# Minibinder variants against SirA

The target is the SirA protein from Alphaproteobacteria.

Target sequence: MFQNFTSDFFIDITDDVCPMTFVKTKLLIEKMKSGQIIEIRLCGREPLDNVPRNLKEHGHELLCLERERGSLMPYGVHRLVVKKN

Starting binder: NNHLNKKQYDIAREAEEFIEFIIDQLARAGAPDLKRIFREMLRELKKDPLGSARKLRKKAEKYLKVARKRGLPSVERGIRTLIKVLKELEAQQ

Predicted starting complex, target first:
Amino acid sequence: MFQNFTSDFFIDITDDVCPMTFVKTKLLIEKMKSGQIIEIRLCGREPLDNVPRNLKEHGHELLCLERERGSLMPYGVHRLVVKKN
Amino acid sequence: NNHLNKKQYDIAREAEEFIEFIIDQLARAGAPDLKRIFREMLRELKKDPLGSARKLRKKAEKYLKVARKRGLPSVERGIRTLIKVLKELEAQQ
């Protein structure tokens, strides 16, 4: 069952490549308040490796990372939900 | 640097985050010599964003060539983007 989260913010970085995916995401999270939730739409081997790992390393809570419903590609569109700590 | 306007602040923050990306990729590549250099560049940028921008851009251009020679494509991409942002920061003076 696809998890439902009420997110405070949303960003779609599926059209970006690293390092822009990394920087855009971090700068948006910087503007959020502690405890707020962001949903990130992303794809590709490099962003799927770099973005979740880096956010976790910076102390944020990864609530879920799941392939978008209907996506058949292993590095296709994913839904990443993060809580700012 | 205490009196950055919003535009200058946003550009400086962008530059800092690109350096952070470069540091992360250098750590993953096992390049502690280059990692130390970019950590120093980050400290200089935080201390005086406008005053350091030109010096840091020239240093980034030097190390772009080093990253290319070492075959570090993700680092190279990070440095190319950092150079663009530092040029924007230079233009704010």

All structures and binding effects here are computed, not measured, and may be mistaken.

## Round 1: Q25L/R28K

On binder helix 1, Gln25 grazes target Asn50 and Arg53. Binder Arg28 forms a salt bridge with target Asp49 and lies against Arg53 despite their like charges. The variant ranks worse than the starting design. It has no reliable pose, but the shorter lysine may reach Asp49 less easily, or leucine may suit its polar surroundings poorly.

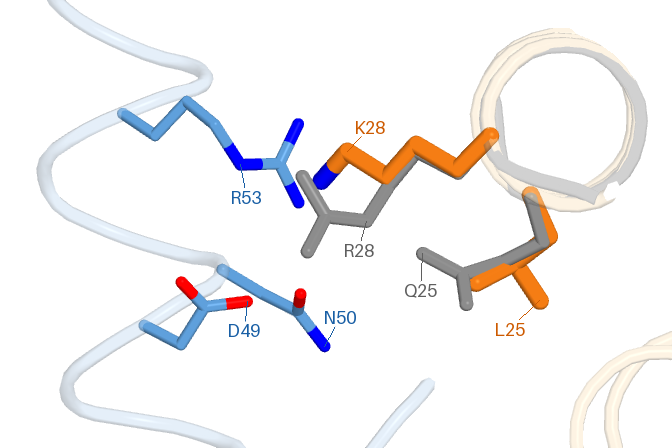
Q25L/R28K on the earlier pose near target Asp49, Asn50 and Arg53, with old side chains gray, new ones orange and target residues blue. The close-ups each come from a single predicted structure, whose polar contacts are dashed; the description keeps to bonds found in a majority of the models.

## Round 2: F18V/G78D

Binder Phe18, on helix 1, rests against target Pro19, Met20 and Val23, while Gly78, on helix 4, just reaches Pro19. Predicted binding is reduced, and the binder's placement is uncertain. A carboxylate beside the nonpolar proline could be costly, though the two edits cannot be separated.

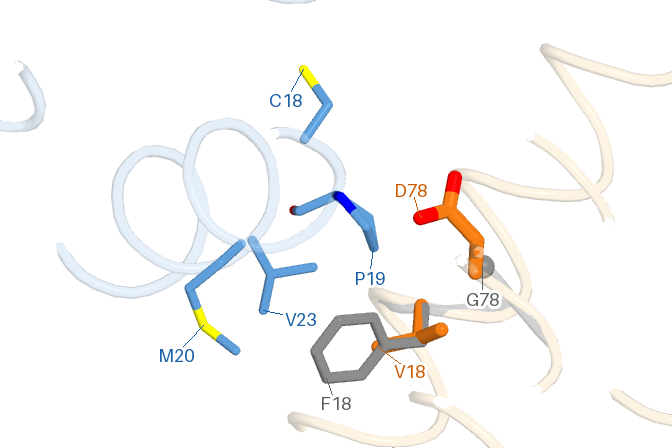
F18V/G78D on the earlier pose, with target Cys18, Pro19, Met20 and Val23.

## Round 3: R77L

From helix 4, binder Arg77 hydrogen-bonds to the backbone of target Cys18 and forms a salt bridge with Glu46. Leucine underperforms in silico and yields no dependable complex. Its side chain can make neither polar interaction, which probably explains the loss.

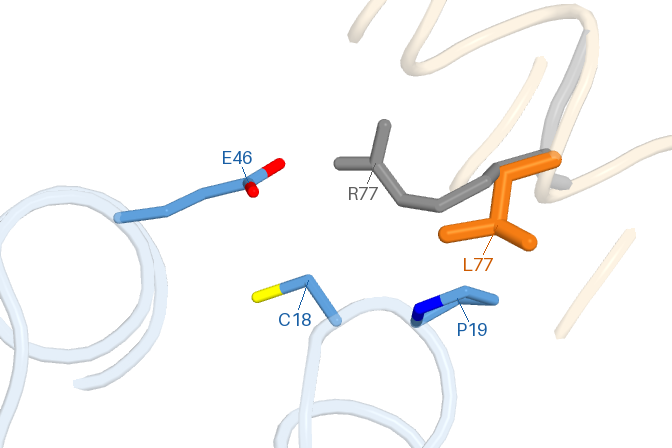
R77L on the earlier pose, with target Cys18, Pro19 and Glu46.

## Round 4: F21M

Binder Phe21, on helix 1, sits against target Cys18, Pro19 and Phe22. With methionine, the modelled interface deteriorates and the new contacts are unresolved. Methionine is also hydrophobic, so the ring's flat, rigid shape may be what this patch prefers.

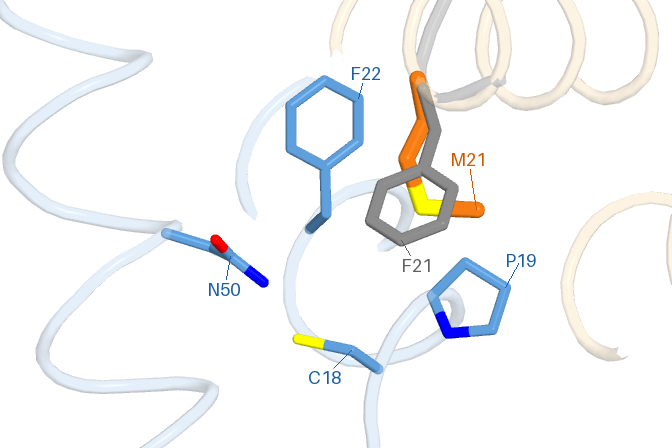
F21M on the earlier pose, with target Cys18, Pro19, Phe22 and Asn50.

## Round 5: R13M/F21Y

Binder Arg13, on helix 1, leans on target Leu27 and pairs with Glu30; binder Phe21 covers the patch around target Pro19. This combination ranks worse and cannot be placed reliably. Methionine cannot keep the salt bridge, and tyrosine adds a hydroxyl that may be awkward to bury.

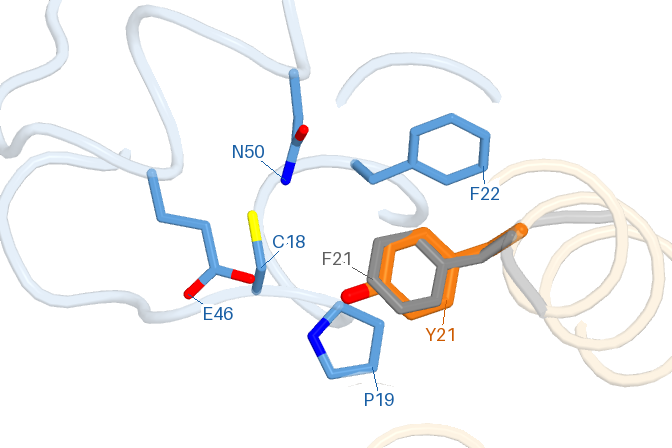
F21Y on the earlier pose, with target Cys18, Pro19, Phe22, Glu46 and Asn50.

## Round 6: R13P/F21E

The same binder residues change: Arg13, the partner of target Glu30, and Phe21, next to target Phe22. Predicted binding is reduced, with no settled pose. Proline may disrupt helix 1, and glutamate brings charge to a largely nonpolar surface.

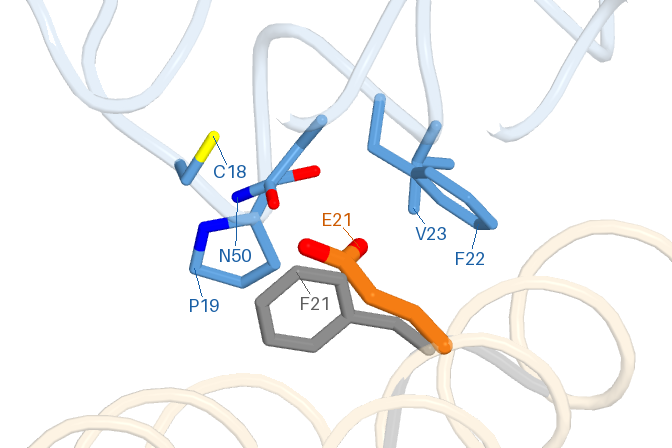
F21E on the earlier pose, with target Cys18, Pro19, Phe22, Val23 and Asn50.

## Round 7: E14Q/F21I

Binder Glu14, on helix 1, brushes target Val23 and Leu27, while binder Phe21 contacts target Cys18, Pro19 and Phe22. The pair underperforms in silico. Its contacts are uncertain, but branched isoleucine plausibly covers less of the patch than the ring does.

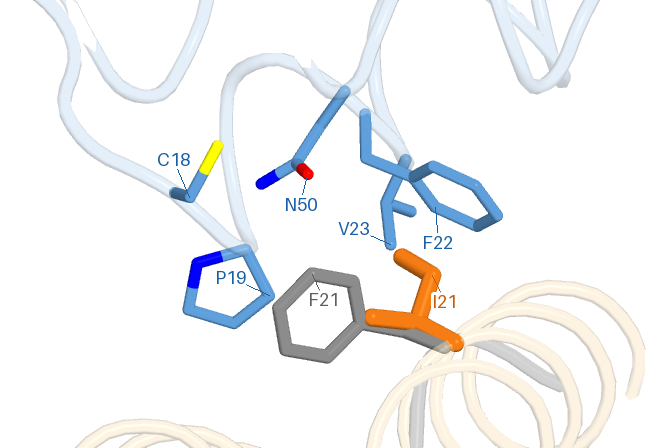
F21I on the earlier pose, with target Cys18, Pro19, Phe22, Val23 and Asn50.

## Round 8: F18D/D24E

Binder Phe18 meets target Pro19, Met20 and Val23. Further along helix 1, Asp24 forms a salt bridge with target Arg53, close to the like charge of Glu57. The modelled interface deteriorates, leaving no trustworthy arrangement. Aspartate may be unwelcome among nonpolar residues, or the longer glutamate may disturb the salt bridge.

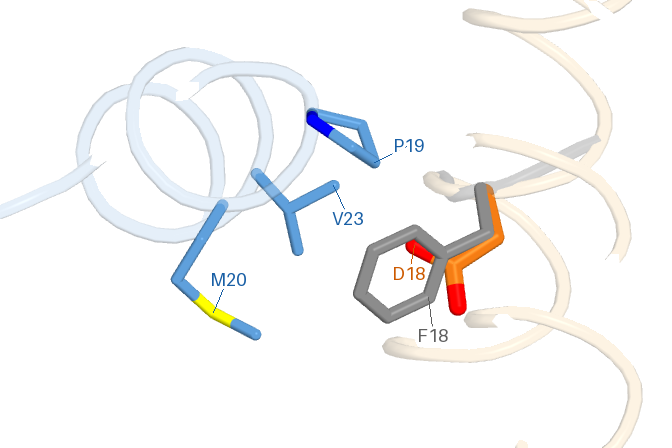
F18D on the earlier pose, with target Pro19, Met20 and Val23.

## Round 9: E14W/F21I

Tryptophan replaces binder Glu14, at the fringe of target Val23 and Leu27, and isoleucine replaces binder Phe21, beside target Phe22. The variant ranks worse, without a clear binding mode. Sharing F21I with round 7 casts suspicion on that edit, although neither round isolates it.

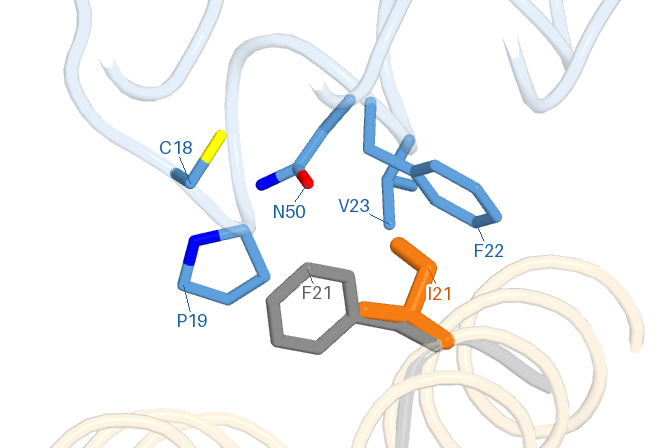
F21I on the earlier pose, among target Cys18, Pro19, Phe22, Val23 and Asn50.

## Round 10: R77Y/T81Y

On binder helix 4, Arg77 engages target Glu46 and the Cys18 backbone, and Thr81 lightly touches target Pro19 and Met20. Predicted binding is reduced with the two tyrosines. The pose is doubtful; losing arginine's interactions would fit round 3, and the bulk at position 81 may also matter.

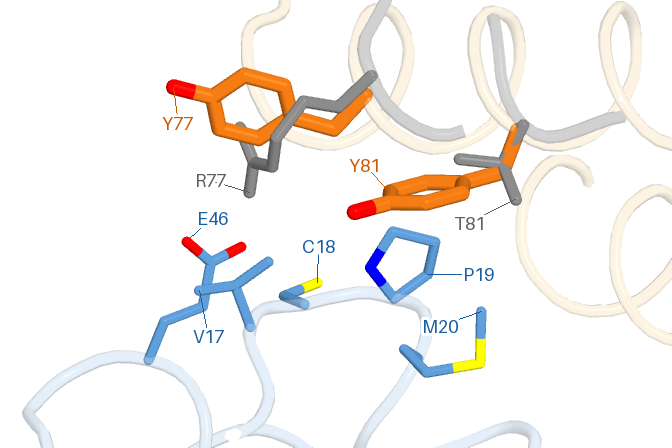
R77Y/T81Y with target Val17, Cys18, Pro19, Met20 and Glu46.

## Round 11: F21D

Aspartate replaces the ring of binder Phe21, which lies on target Cys18, Pro19 and Phe22. The edit underperforms in silico, and no contacts can be assigned with confidence. A short, charged side chain probably sacrifices packing and is costly to remove from water.

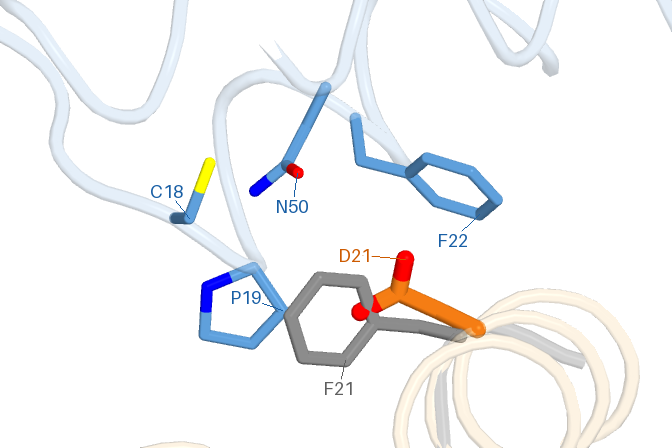
F21D on the earlier pose, with target Cys18, Pro19, Phe22 and Asn50.

## Round 12: E17Q/D24E

Binder Glu17, on helix 1, lies across target Val23, Lys26 and Leu27, pairing with Lys26 but sitting near the negative Glu30. Binder Asp24 pairs with target Arg53. The result ranks worse and lacks a convincing pose. Glutamine gives up a salt bridge while remaining polar, which could hurt, as could D24E.

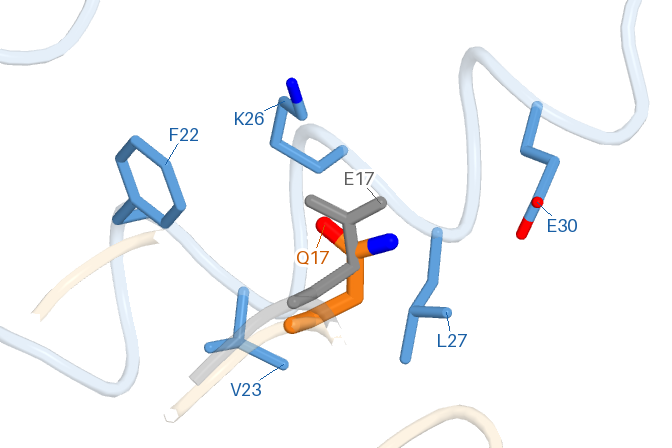
E17Q with target Phe22, Val23, Lys26, Leu27 and Glu30.

## Round 13: E14R/R28N

Binder Glu14 skims target Val23 and Leu27, and binder Arg28 bridges to target Asp49. The modelled interface deteriorates and its geometry is unclear. Neutral asparagine cannot retain the salt bridge, a plausible cause, though the charge reversal at position 14 may contribute.

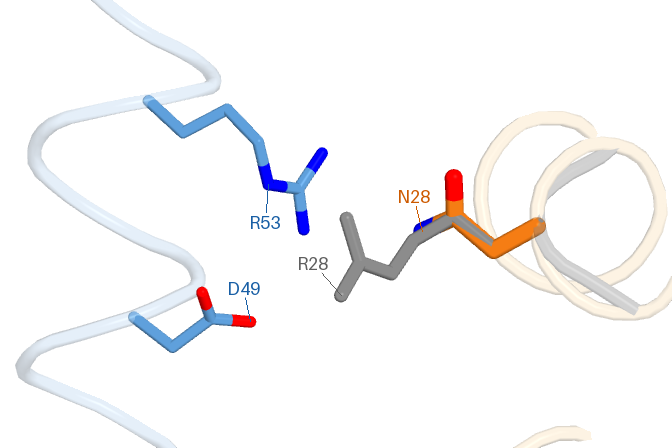
R28N on the earlier pose, with target Asp49 and Arg53.

## Round 14: Q25M

Binder Gln25 makes only light contact with target Asn50 and Arg53. Methionine reduces predicted binding and gives no reliable placement. Since the side chains are similar in size, the polar amide appears to matter here.

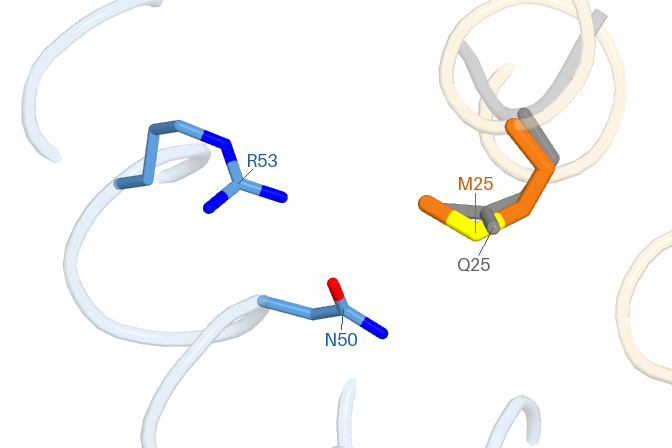
Q25M with target Asn50 and Arg53.

## Round 15: D10E/F18H

Binder Asp10, on helix 1, has no consistent target contact, whereas Phe18 touches target Pro19, Met20 and Val23. The variant ranks worse, so the starting design is still the running best. The new contacts are unknown, but histidine may be too polar for this surface.

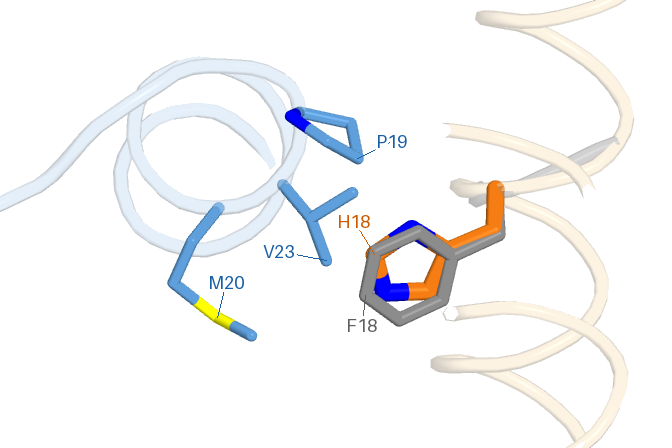
F18H on the earlier pose, with target Pro19, Met20 and Val23.

## Round 16: T81Q

Binder Thr81 only just reaches target Pro19 and Met20. Glutamine outperforms the starting design in silico by a wide margin, and T81Q is carried forward in the new running best. Gln81 packs against target Pro19, suggesting that its longer, flexible side chain spans a gap that threonine leaves open.

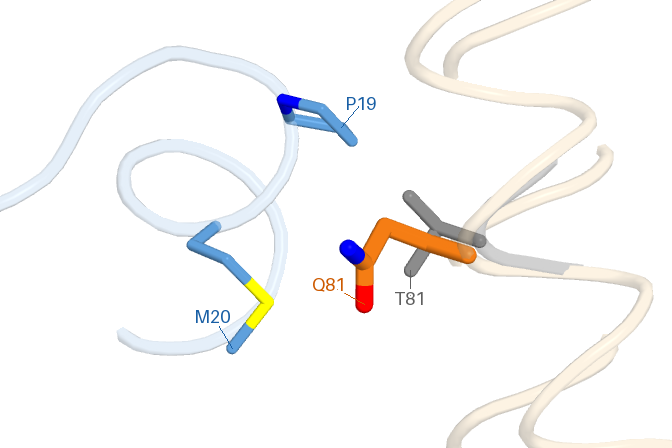
T81Q with target Pro19 and Met20.

## Round 17: R28Y/G78L

Binder Arg28 pairs with target Asp49 and rests on Arg53, while binder Gly78 grazes target Pro19. Predicted binding is sharply reduced relative to the running best, and no credible pose emerges. Tyrosine cannot form the salt bridge, and leucine may crowd Pro19 where glycine leaves room.

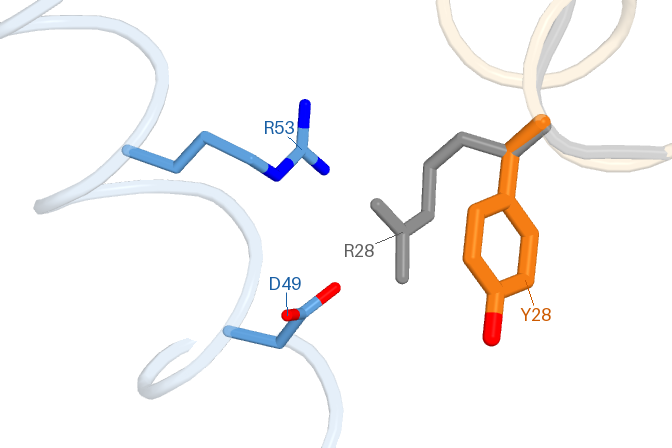
R28Y on the earlier pose, with target Asp49 and Arg53.

## Round 18: E17V/F18V

Binder Glu17 contacts target Val23 and Leu27 and pairs with Lys26, near Glu30. Binder Phe18 covers target Pro19, Met20 and Val23. The variant ranks far better than the running best, and both edits are kept.

Binder Val17 nestles against target Phe22, Val23, Lys26 and Leu27, while Val18 merely brushes Val23. Binder Glu20 now pairs with target Lys26, and binder Gln81 gains packing against target Met20, although binder Arg13 comes near the like charge of Lys26. Nonpolar packing at position 17 and relief of repulsion from Glu30 may explain the gain, but neither valine is tested alone.

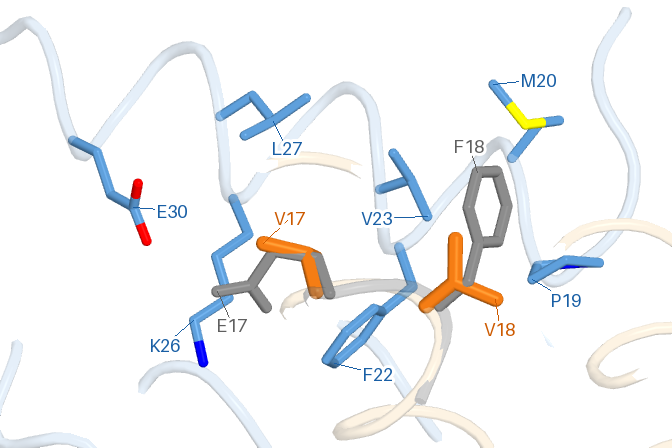
E17V/F18V with target Pro19, Met20, Phe22, Val23, Lys26, Leu27 and Glu30.

## Round 19: F21L/R77L

Binder Phe21 lies against target Cys18, Pro19 and Phe22, and binder Arg77 holds target Glu46 and the Cys18 backbone. The modelled interface deteriorates greatly compared with the running best, and the pose is unreliable. Losing both the ring and the polar interactions is the likely cause, in line with rounds 3 and 4.

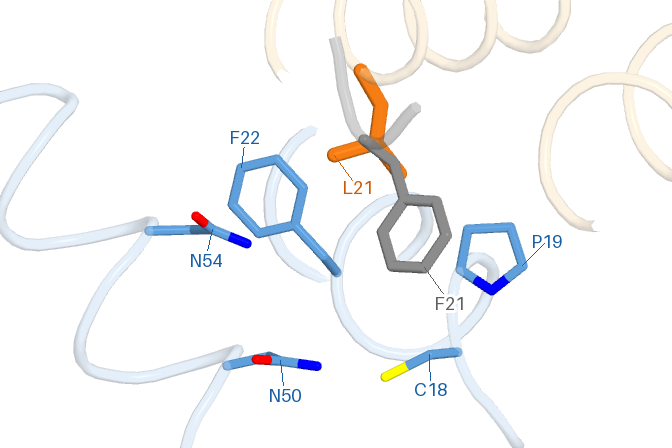
F21L with target Cys18, Pro19, Phe22, Asn50 and Asn54.

## The overall best design

The best design carries E17V/F18V/T81Q. It ranks far better than the start, and its interface is predicted with confidence.

Final binder: NNHLNKKQYDIAREAEVVIEFIIDQLARAGAPDLKRIFREMLRELKKDPLGSARKLRKKAEKYLKVARKRGLPSVERGIRQLIKVLKELEAQQ

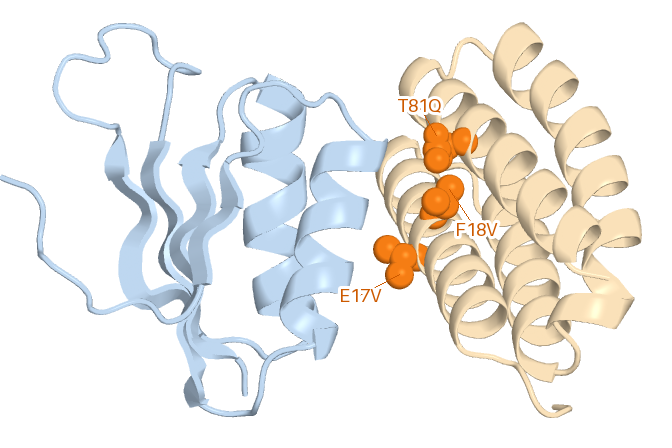
The final complex, with the target pale blue, the binder pale orange and side chains that differ from the start as orange spheres.

## What SirA wants from a binder

The predictions favor a nonpolar center on helix 1, with Phe21 against target Cys18, Pro19 and Phe22, and a compact hydrophobe such as valine at binder position 17, facing target Val23 and Leu27. Position 18 can do without a ring, at least alongside binder Val17 and Gln81. On helix 4, glutamine at position 81 supplies the reach to target Pro19 and Met20.

Around that center, they favor complementary polar side chains. Binder Arg13, Glu20, Asp24 and Arg28 pair with target Glu30, Lys26, Arg53 and Asp49, respectively. Binder Gln25 hydrogen-bonds to target Asn50 in the final model, and binder Arg77 engages target Glu46 and the Cys18 backbone.

Single edits argue against replacing binder Phe21 or making positions 25 and 77 hydrophobic. Paired edits suggest, less firmly, avoiding polar residues at position 18, larger or charged residues in place of Gly78, glutamate at position 24, and the loss of Arg13 or Arg28.